# Changes to an antibody Fv against an ArsR family transcriptional regulator

The target was an ArsR family transcriptional regulator from Pseudomonadota: MAVLTENIDLAALHKSASEACSVLKVLANTDRLLLLCQMSQNEYSVRGLEELTGIKQPTLSQQLTVLRNMEMVSTRREGKQIFYRIVSMEALAIMKVLYELYCKDGKGSKGYENDN

The starting Fv, with VH and VL each numbered sequentially, was: VH: QVQLVQSGAEVKKPGSSVKVSCKASGGEFGNIDIGWVRQAPGQGLEWVGSVEPDEGKTNYARKFQGRVTITADKSSNIAYMELTSLRFEDTAVYYCARQLIWERPRRRGLLSVDLDVWGQGTTVTVSS VL: QSALTQPPSASGSPGQSVTISCTGTYNDIGRYKVYSWYQQHAGKVPKLMIFENFLLASGVPDRFSGSKSGNTASLTVSGLQAEDEADYYCSSYDNSLKTLVFGGGTKLTVL

In silico complex, binder last:
């Protein structure tokens, strides 16, 4: 049985929940989820992300801008290319769990069937 | 895969100069920042400086200001580090390495620098 | 001039966990530091292990981990193995001086 304590700082809890919610809102988009899934494994150029995810311009640039503005990714320049990698510890941790649940063996799903 | 191959060992007299080369292969050199790190016998790693080959921008550790010149030749994919007025204390292994510079645009000026590919090292011995 | 301070040595027995610290000094300008860690076996070139405070470089086993609290970075090696015996260097870019800085190094001995 869970026990609630009266000493819980509700203002700190609300702040933490708000911060967590802001991360989850970024992750709750199929394109951004696919991009972060790839970037949890390696750094990639814009062209590399397009090839791996199938997300085309201008959507690709728009979603990368969202990720960058939310400080989920960092960038480096290499000539005319820009490379992206995930740098949010929170997003990386969540992506690891999602990878284990949905992507570990390449199936993209989970579940046990107990029918027969 | 980027690979860095350095020039061979050098034995120099005090007061002279040494010029170490670092050739990049497996990538476009004009896109790669090269950093230089030295390690005296039994000592730790010490960053010397770097060059950004596209625009030739350099940064040197304060200790080496005025004695070091780091350059890059885009046509040959070779970076160079020249250290002048050599002293016995300059005896060390000199490494070149690829510098990866990462930034978060919203945090203006917050950079991280990683040295992910290293040359084999060049031993420079200063002795009379 | 701002040195990154590491203990000169650390030791542990096989299977134990060892943590190596790296403490930087903030100047009056105020800035955030991002740390990397390098491993160097005797007679070998250094190898990048950790970047962005906690991200593992390619091929680095997950028994290595990094963290940061304030101006102190930590490298933890769990499940210590004989092959982990090496020198470990922290590094951070000093945005004020525009230079890369290494710690003095920590010799890790596996007993």
């Amino acid at each position: 049985m869970a026990v609630l304590t009266e000493n819980i700082d509700l203002a700190a809890l609300h702040k933490s929940a708000s911060e967590a919610c802001s991360v989850l809102k970024v992750l709750a988009n199929t394109d951004r989820l696919l991009l972060l899934c790839q970037m949890s494994q390696n750094e990639y150029s814009v062209r590399g992300l397009e090839e791996l995810t199938g997300i085309k311009q201008p959507t690709l640039s728009q979603q990368l801008t969202v990720l960058r503005n939310m400080e989920m990714v960092s960038t480096r320049r290499e000539g005319k290319q820009i490379f992206y990698r995930i740098v949010s510890m929170e997003a990386l941790a969540i992506m690891k769990v999602l990878y284990e649940l949905y992507c570990k063996d390449g199936k993209g799903s989970k579940g046990y069937e107990n029918d027969n | 895969q980027v690979q860095l191959v350095q020039s061979g060992a050098e034995v120099k007299k005090p007061g002279s100069s040494v010029k170490v080369s670092c050739k990049a292969s497996g990538g476009e050199f004009g896109n790669i920042d090269i950093g230089w790190v030295r390690q005296a016998p039994g000592q730790g790693l010490e960053w010397v400086g770097s060059v950004e080959p596209d625009e030739g921008k350099t940064n040197y550790a304060r200790k080496f200001q005025g004695r070091v010149t780091i350059t890059a030749d885009k046509s040959s994919n070779i970076a160079y580090m020249e250290l002048t007025s050599l002293r016995f204390e300059d005896t060390a292994v000199y490494y070149c390495a690829r510098q990866l510079i990462w930034e978060r645009p919203r945090r203006r000026g917050l950079l991280s620098v990683d040295l992910d590919v290293w040359g084999q090292g060049t031993t420079v011995t200063v002795s009379s | 001039q701002s040195a990154l301070t590491q203990p000169p040595s650390a030791s542990g027995s096989p299977g134990q966990s060892v943590t190596i610290s790296c403490t930087g000094t903030y100047n009056d300008i105020g800035r955030y530091k991002v740390y990397s860690w390098y491993q160097q076996h005797a007679g070998k070139v250094p190898k990048l292990m950790i970047f962005e405070n906690f991200l593992l470089a390619s091929g680095v086993p997950d028994r290595f981990s990094g963290s940061k609290s304030g101006n102190t970075a930590s490298l933890t090696v769990s499940g210590l193995q004989a092959e982990d015996e090496a020198d470990y260097y922290c590094s951070s870019y000093d945005n004020s001086l525009k230079t890369l800085v290494f710690g003095g190094g920590t010799k890790l001995t596996v007993l």

All structures and effects described here came from computational prediction, and none was measured.

## The VH loops and target residues 69 to 85

The first mutant, VH N31→V, was about as likely to bind as the starting sequence, according to the model. In CDR-H1, the asparagine had rested against target E78 and G79 and formed a hydrogen bond to the backbone of G79. Valine stayed against both residues but had no polar side chain to make that bond, which suggested that the bond contributed little. The starting design remained the parent sequence.

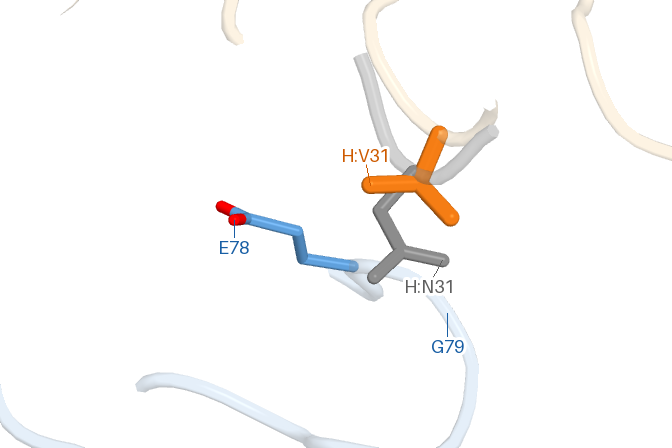
VH N31→V beside target E78 and G79, with the old side chain in gray, the new one in orange and target residues in blue. Throughout, dashed lines are the polar contacts of just the one model drawn; the description keeps to bonds found in a majority of the models.

VH R106→L, in CDR-H3, left the predicted likelihood of binding essentially unchanged. The arginine had lain against target N69 and hydrogen-bonded to its backbone, whereas leucine contacted N69 and E71 without the bond. Neither the charge nor the hydrogen bond appeared necessary here, although the added contact may have offset their loss. The change was not kept.

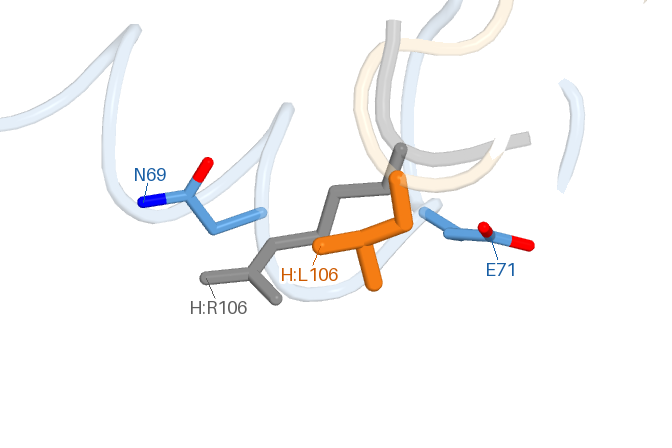
VH R106→L with target N69 and E71.

With VH W102→K, the model judged the Fv far less likely to bind. This CDR-H3 tryptophan had covered target E43 and two stretches of strand, S74 to R76 and F83 to R85. The mutant could not be placed on the target with confidence, so its contacts were unknown. A slender lysine probably could not replace the broad indole surface, and it would have brought a positive charge close to target R76 and R85. The tryptophan was retained.

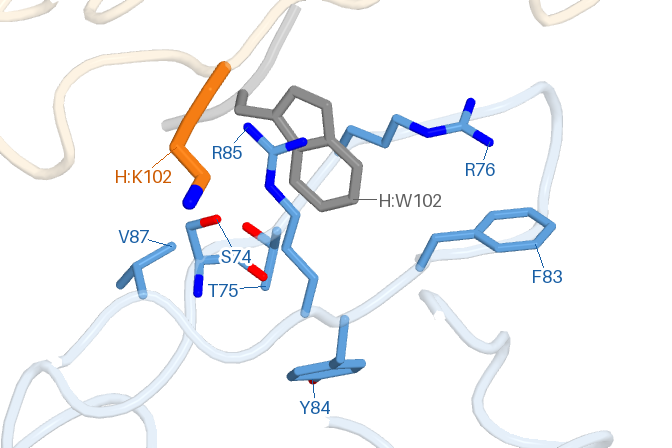
VH W102→K laid onto the pose of the parent sequence, with target S74, T75, R76, F83, Y84, R85 and V87.

## The target strands and the helix beyond them

The framework change VL F51→W made binding neither more nor less likely in the prediction. Tryptophan leaned on target R85 as phenylalanine had, and the larger ring found no additional partner. Elsewhere, VH R98 came near target R76, a pairing of like charges that carried no evident net cost. The parent sequence stayed as it was.

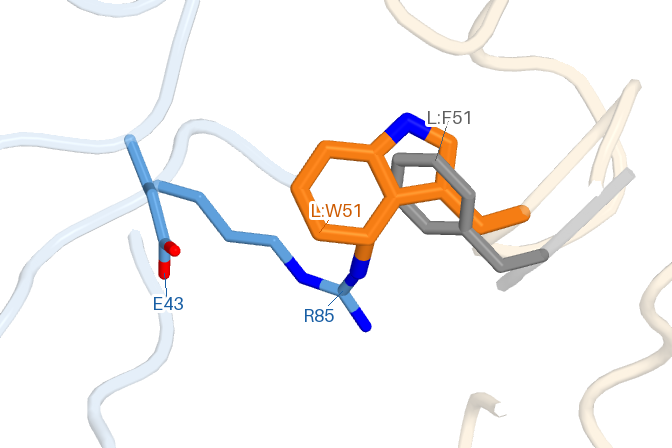
VL F51→W with target E43 and R85.

The model rated VH E103→S level with the parent sequence, and it was set aside. Both glutamate and serine at this CDR-H3 position formed a hydrogen bond from their main chain to that of target T75. Because such a bond uses no side-chain atoms, it plausibly explained the tolerance for a shorter, uncharged residue. VH I32 also gained a contact with target E78.

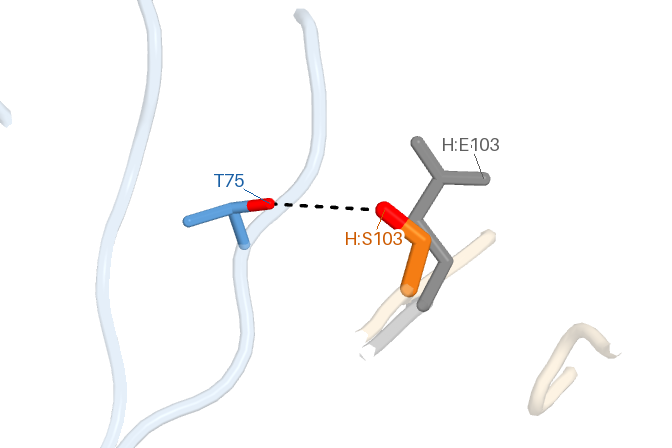
VH E103→S with target T75.

VL F54→Y, in CDR-L2, had no appreciable effect on the modelled chance of binding. Phenylalanine had sat against M89 and L92, two nonpolar residues in a target helix. Tyrosine kept only the M89 contact, while VH E103 picked up a further backbone hydrogen bond with target T75. The added hydroxyl seemed to offer no advantage on this hydrophobic patch, and phenylalanine stayed.

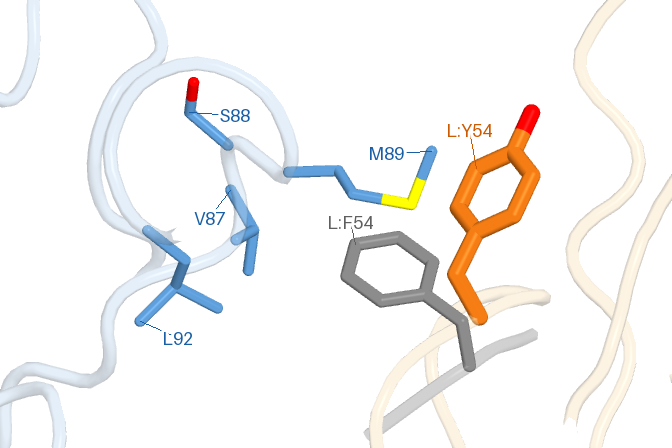
VL F54→Y with target V87, S88, M89 and L92.

At the next CDR-L2 position, VL L55→A was predicted to be about as likely to bind as the parent sequence. The leucine had only grazed target I86 and L92, and alanine made no consistent contact with the target. Shortening so peripheral a side chain apparently removed little. This change was also dropped.

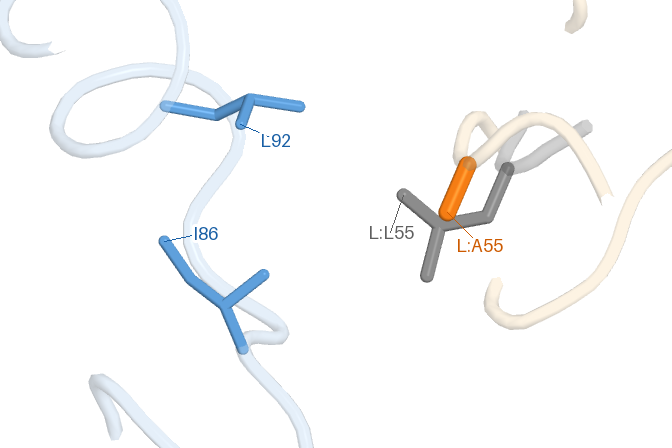
VL L55→A with target I86 and L92.

## Around target R85 and E71

VL F51→A made the Fv far more likely to bind, by the model. Where the framework phenylalanine had pressed against target R85, alanine hardly reached it. The neighboring CDR-L2 residues, however, gained contacts: VL F54 with target V87 and S88, and VL L55 with R85 itself.

A bulky residue at VL 51 may therefore have held CDR-L2 away from the target. That reading also fitted the tryptophan mutant, in which one large ring had replaced another to no effect. Giving up one contact seemed to let several others form, and the alanine mutant became the parent sequence.

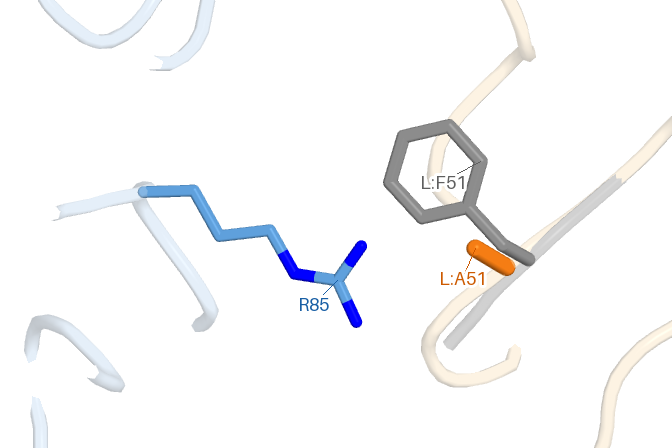
VL F51→A with target R85.

On this new parent sequence, VH D114→Y was computed to be much less likely to bind. The CDR-H3 aspartate had formed a salt bridge with target R85, which tyrosine replaced with a hydrogen bond. VL E52 also lost its contact with target V87. A neutral side chain was probably a poor substitute for a carboxylate opposite the arginine, and the large ring may have disturbed the fit of CDR-L2 as well. The change was rejected.

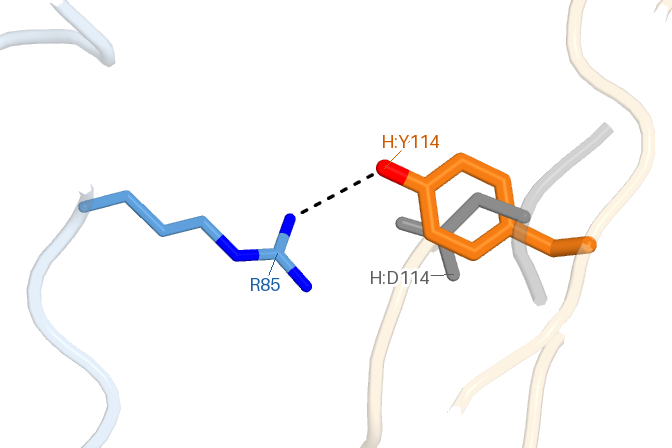
VH D114→Y with target R85.

VH P105→S, also in CDR-H3, raised the predicted likelihood of binding. Proline had lain against target R68, whereas serine contacted target E71 and hydrogen-bonded to it. VH R108 gained a salt bridge with the same glutamate. Serine can donate hydrogen bonds and restricts the backbone less than proline, and either property could have helped the loop settle around E71. The change joined VL F51→A in the parent sequence.

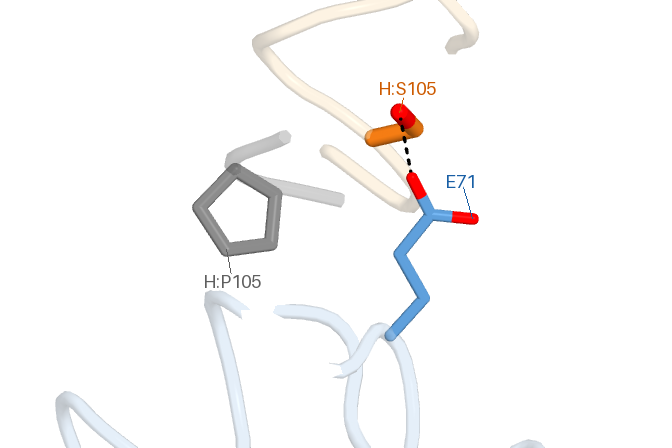
VH P105→S with target E71, showing the previous binder laid onto the new pose.

The model found VL L55→V no more or less likely to bind than the parent sequence. Leucine now rested on target R85, and the shorter, branched valine only brushed R85, I86 and V87. Since loosening this contact cost nothing evident, it was unlikely to have been the sole source of the earlier gain from VL F51→A. Leucine was kept.

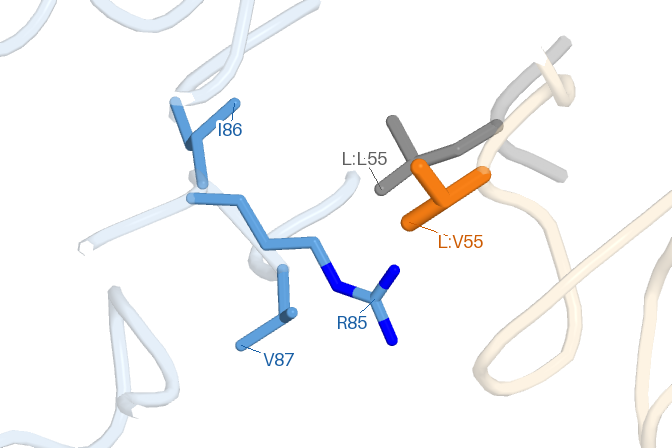
VL L55→V with target R85, I86 and V87.

VH D114→E was more likely to bind, according to the model, and was carried forward. Aspartate and glutamate both formed a salt bridge with target R85, so the contacts alone did not explain the difference. The extra methylene group may have let the carboxylate meet the arginine at a better distance or angle. Together with the tyrosine mutant, this pointed to a preference for negative charge, with added reach helping when the charge was preserved.

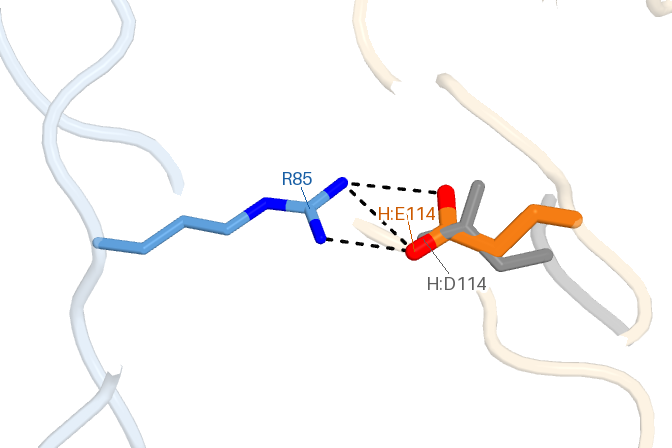
VH D114→E with target R85.

## The VH loops facing target E78 and E71

In CDR-H1, VH E28→D did not appreciably shift the predicted chance of binding. Glutamate and aspartate each made only a glancing contact with target E78. Unlike VH 114, this position formed no salt bridge with the target, which probably explained why the length of the acidic side chain mattered little. The parent sequence kept its glutamate.

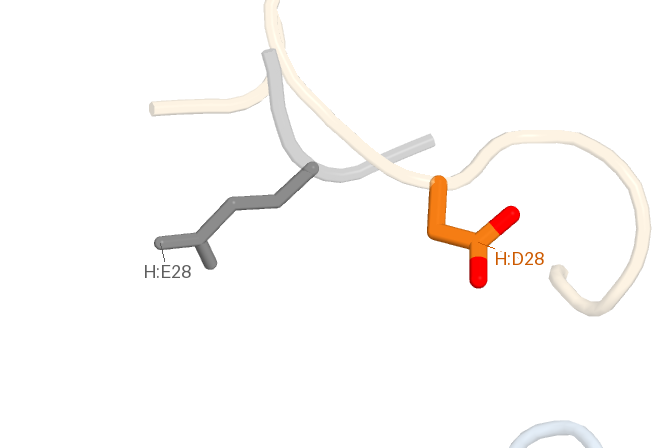
VH E28→D, with no target residue near enough to be drawn.

VH R108→K, in CDR-H3, gave a mutant that the model considered about as likely to bind as the parent sequence. Lysine preserved the salt bridge with target E71 and also lay against that residue. VH S105 lost both its hydrogen bond and its contact with E71, while VH N31 gained a contact with target G79. Either basic residue appeared to serve, with the gains and losses perhaps cancelling, and the change was not adopted.

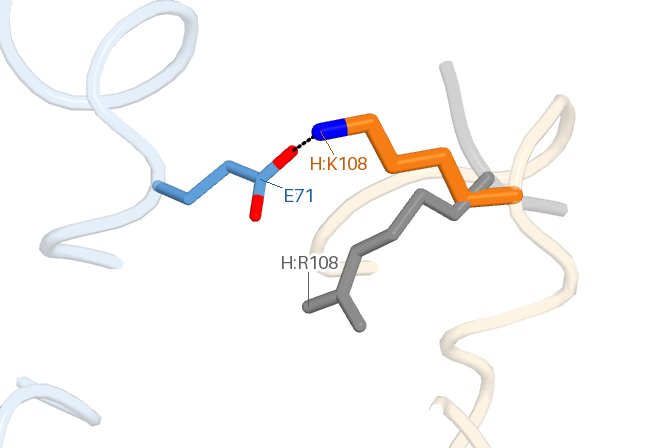
VH R108→K with target E71.

## The whole interface

The best design carried VL F51→A + VH P105→S + VH D114→E. By the model, it was far more likely to bind than the starting Fv, and its interface was predicted with confidence.

Its sequence was: VH: QVQLVQSGAEVKKPGSSVKVSCKASGGEFGNIDIGWVRQAPGQGLEWVGSVEPDEGKTNYARKFQGRVTITADKSSNIAYMELTSLRFEDTAVYYCARQLIWERSRRRGLLSVELDVWGQGTTVTVSS VL: QSALTQPPSASGSPGQSVTISCTGTYNDIGRYKVYSWYQQHAGKVPKLMIAENFLLASGVPDRFSGSKSGNTASLTVSGLQAEDEADYYCSSYDNSLKTLVFGGGTKLTVL

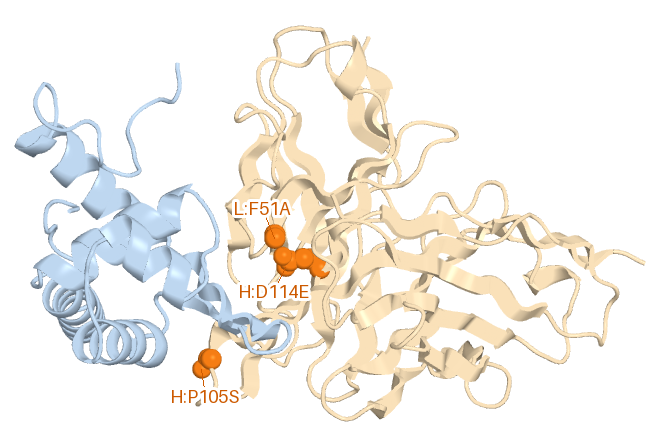
The final complex, with the target in pale blue, the binder in pale orange and the side chains that differ from the start as orange spheres.

The predictions favored a binder that covered the target strands with a large aromatic side chain and met the nearby charges with opposite ones. VH W102 supplied that cover, with VH L100 against target R76 and the main chain of VH 103 bonded to target T75. Target R85 formed salt bridges with VL E52 and VH 114, where glutamate was preferred to aspartate. Near target E71, the favored arrangement was a small polar serine at VH 105 in place of proline, accompanied by arginine or lysine at VH 108.

In VL, the predictions favored a small side chain at framework position 51, with the ring of F54 lying on target V87, M89 and L92. The substitutions tried at VH 28, 31, 103 and 106 and at VL 54 and 55 made little difference. The features to avoid, on these predictions, were an aromatic ring at VL 51, a bulky neutral residue in place of the acid at VH 114, and a slender, positively charged side chain in place of VH W102.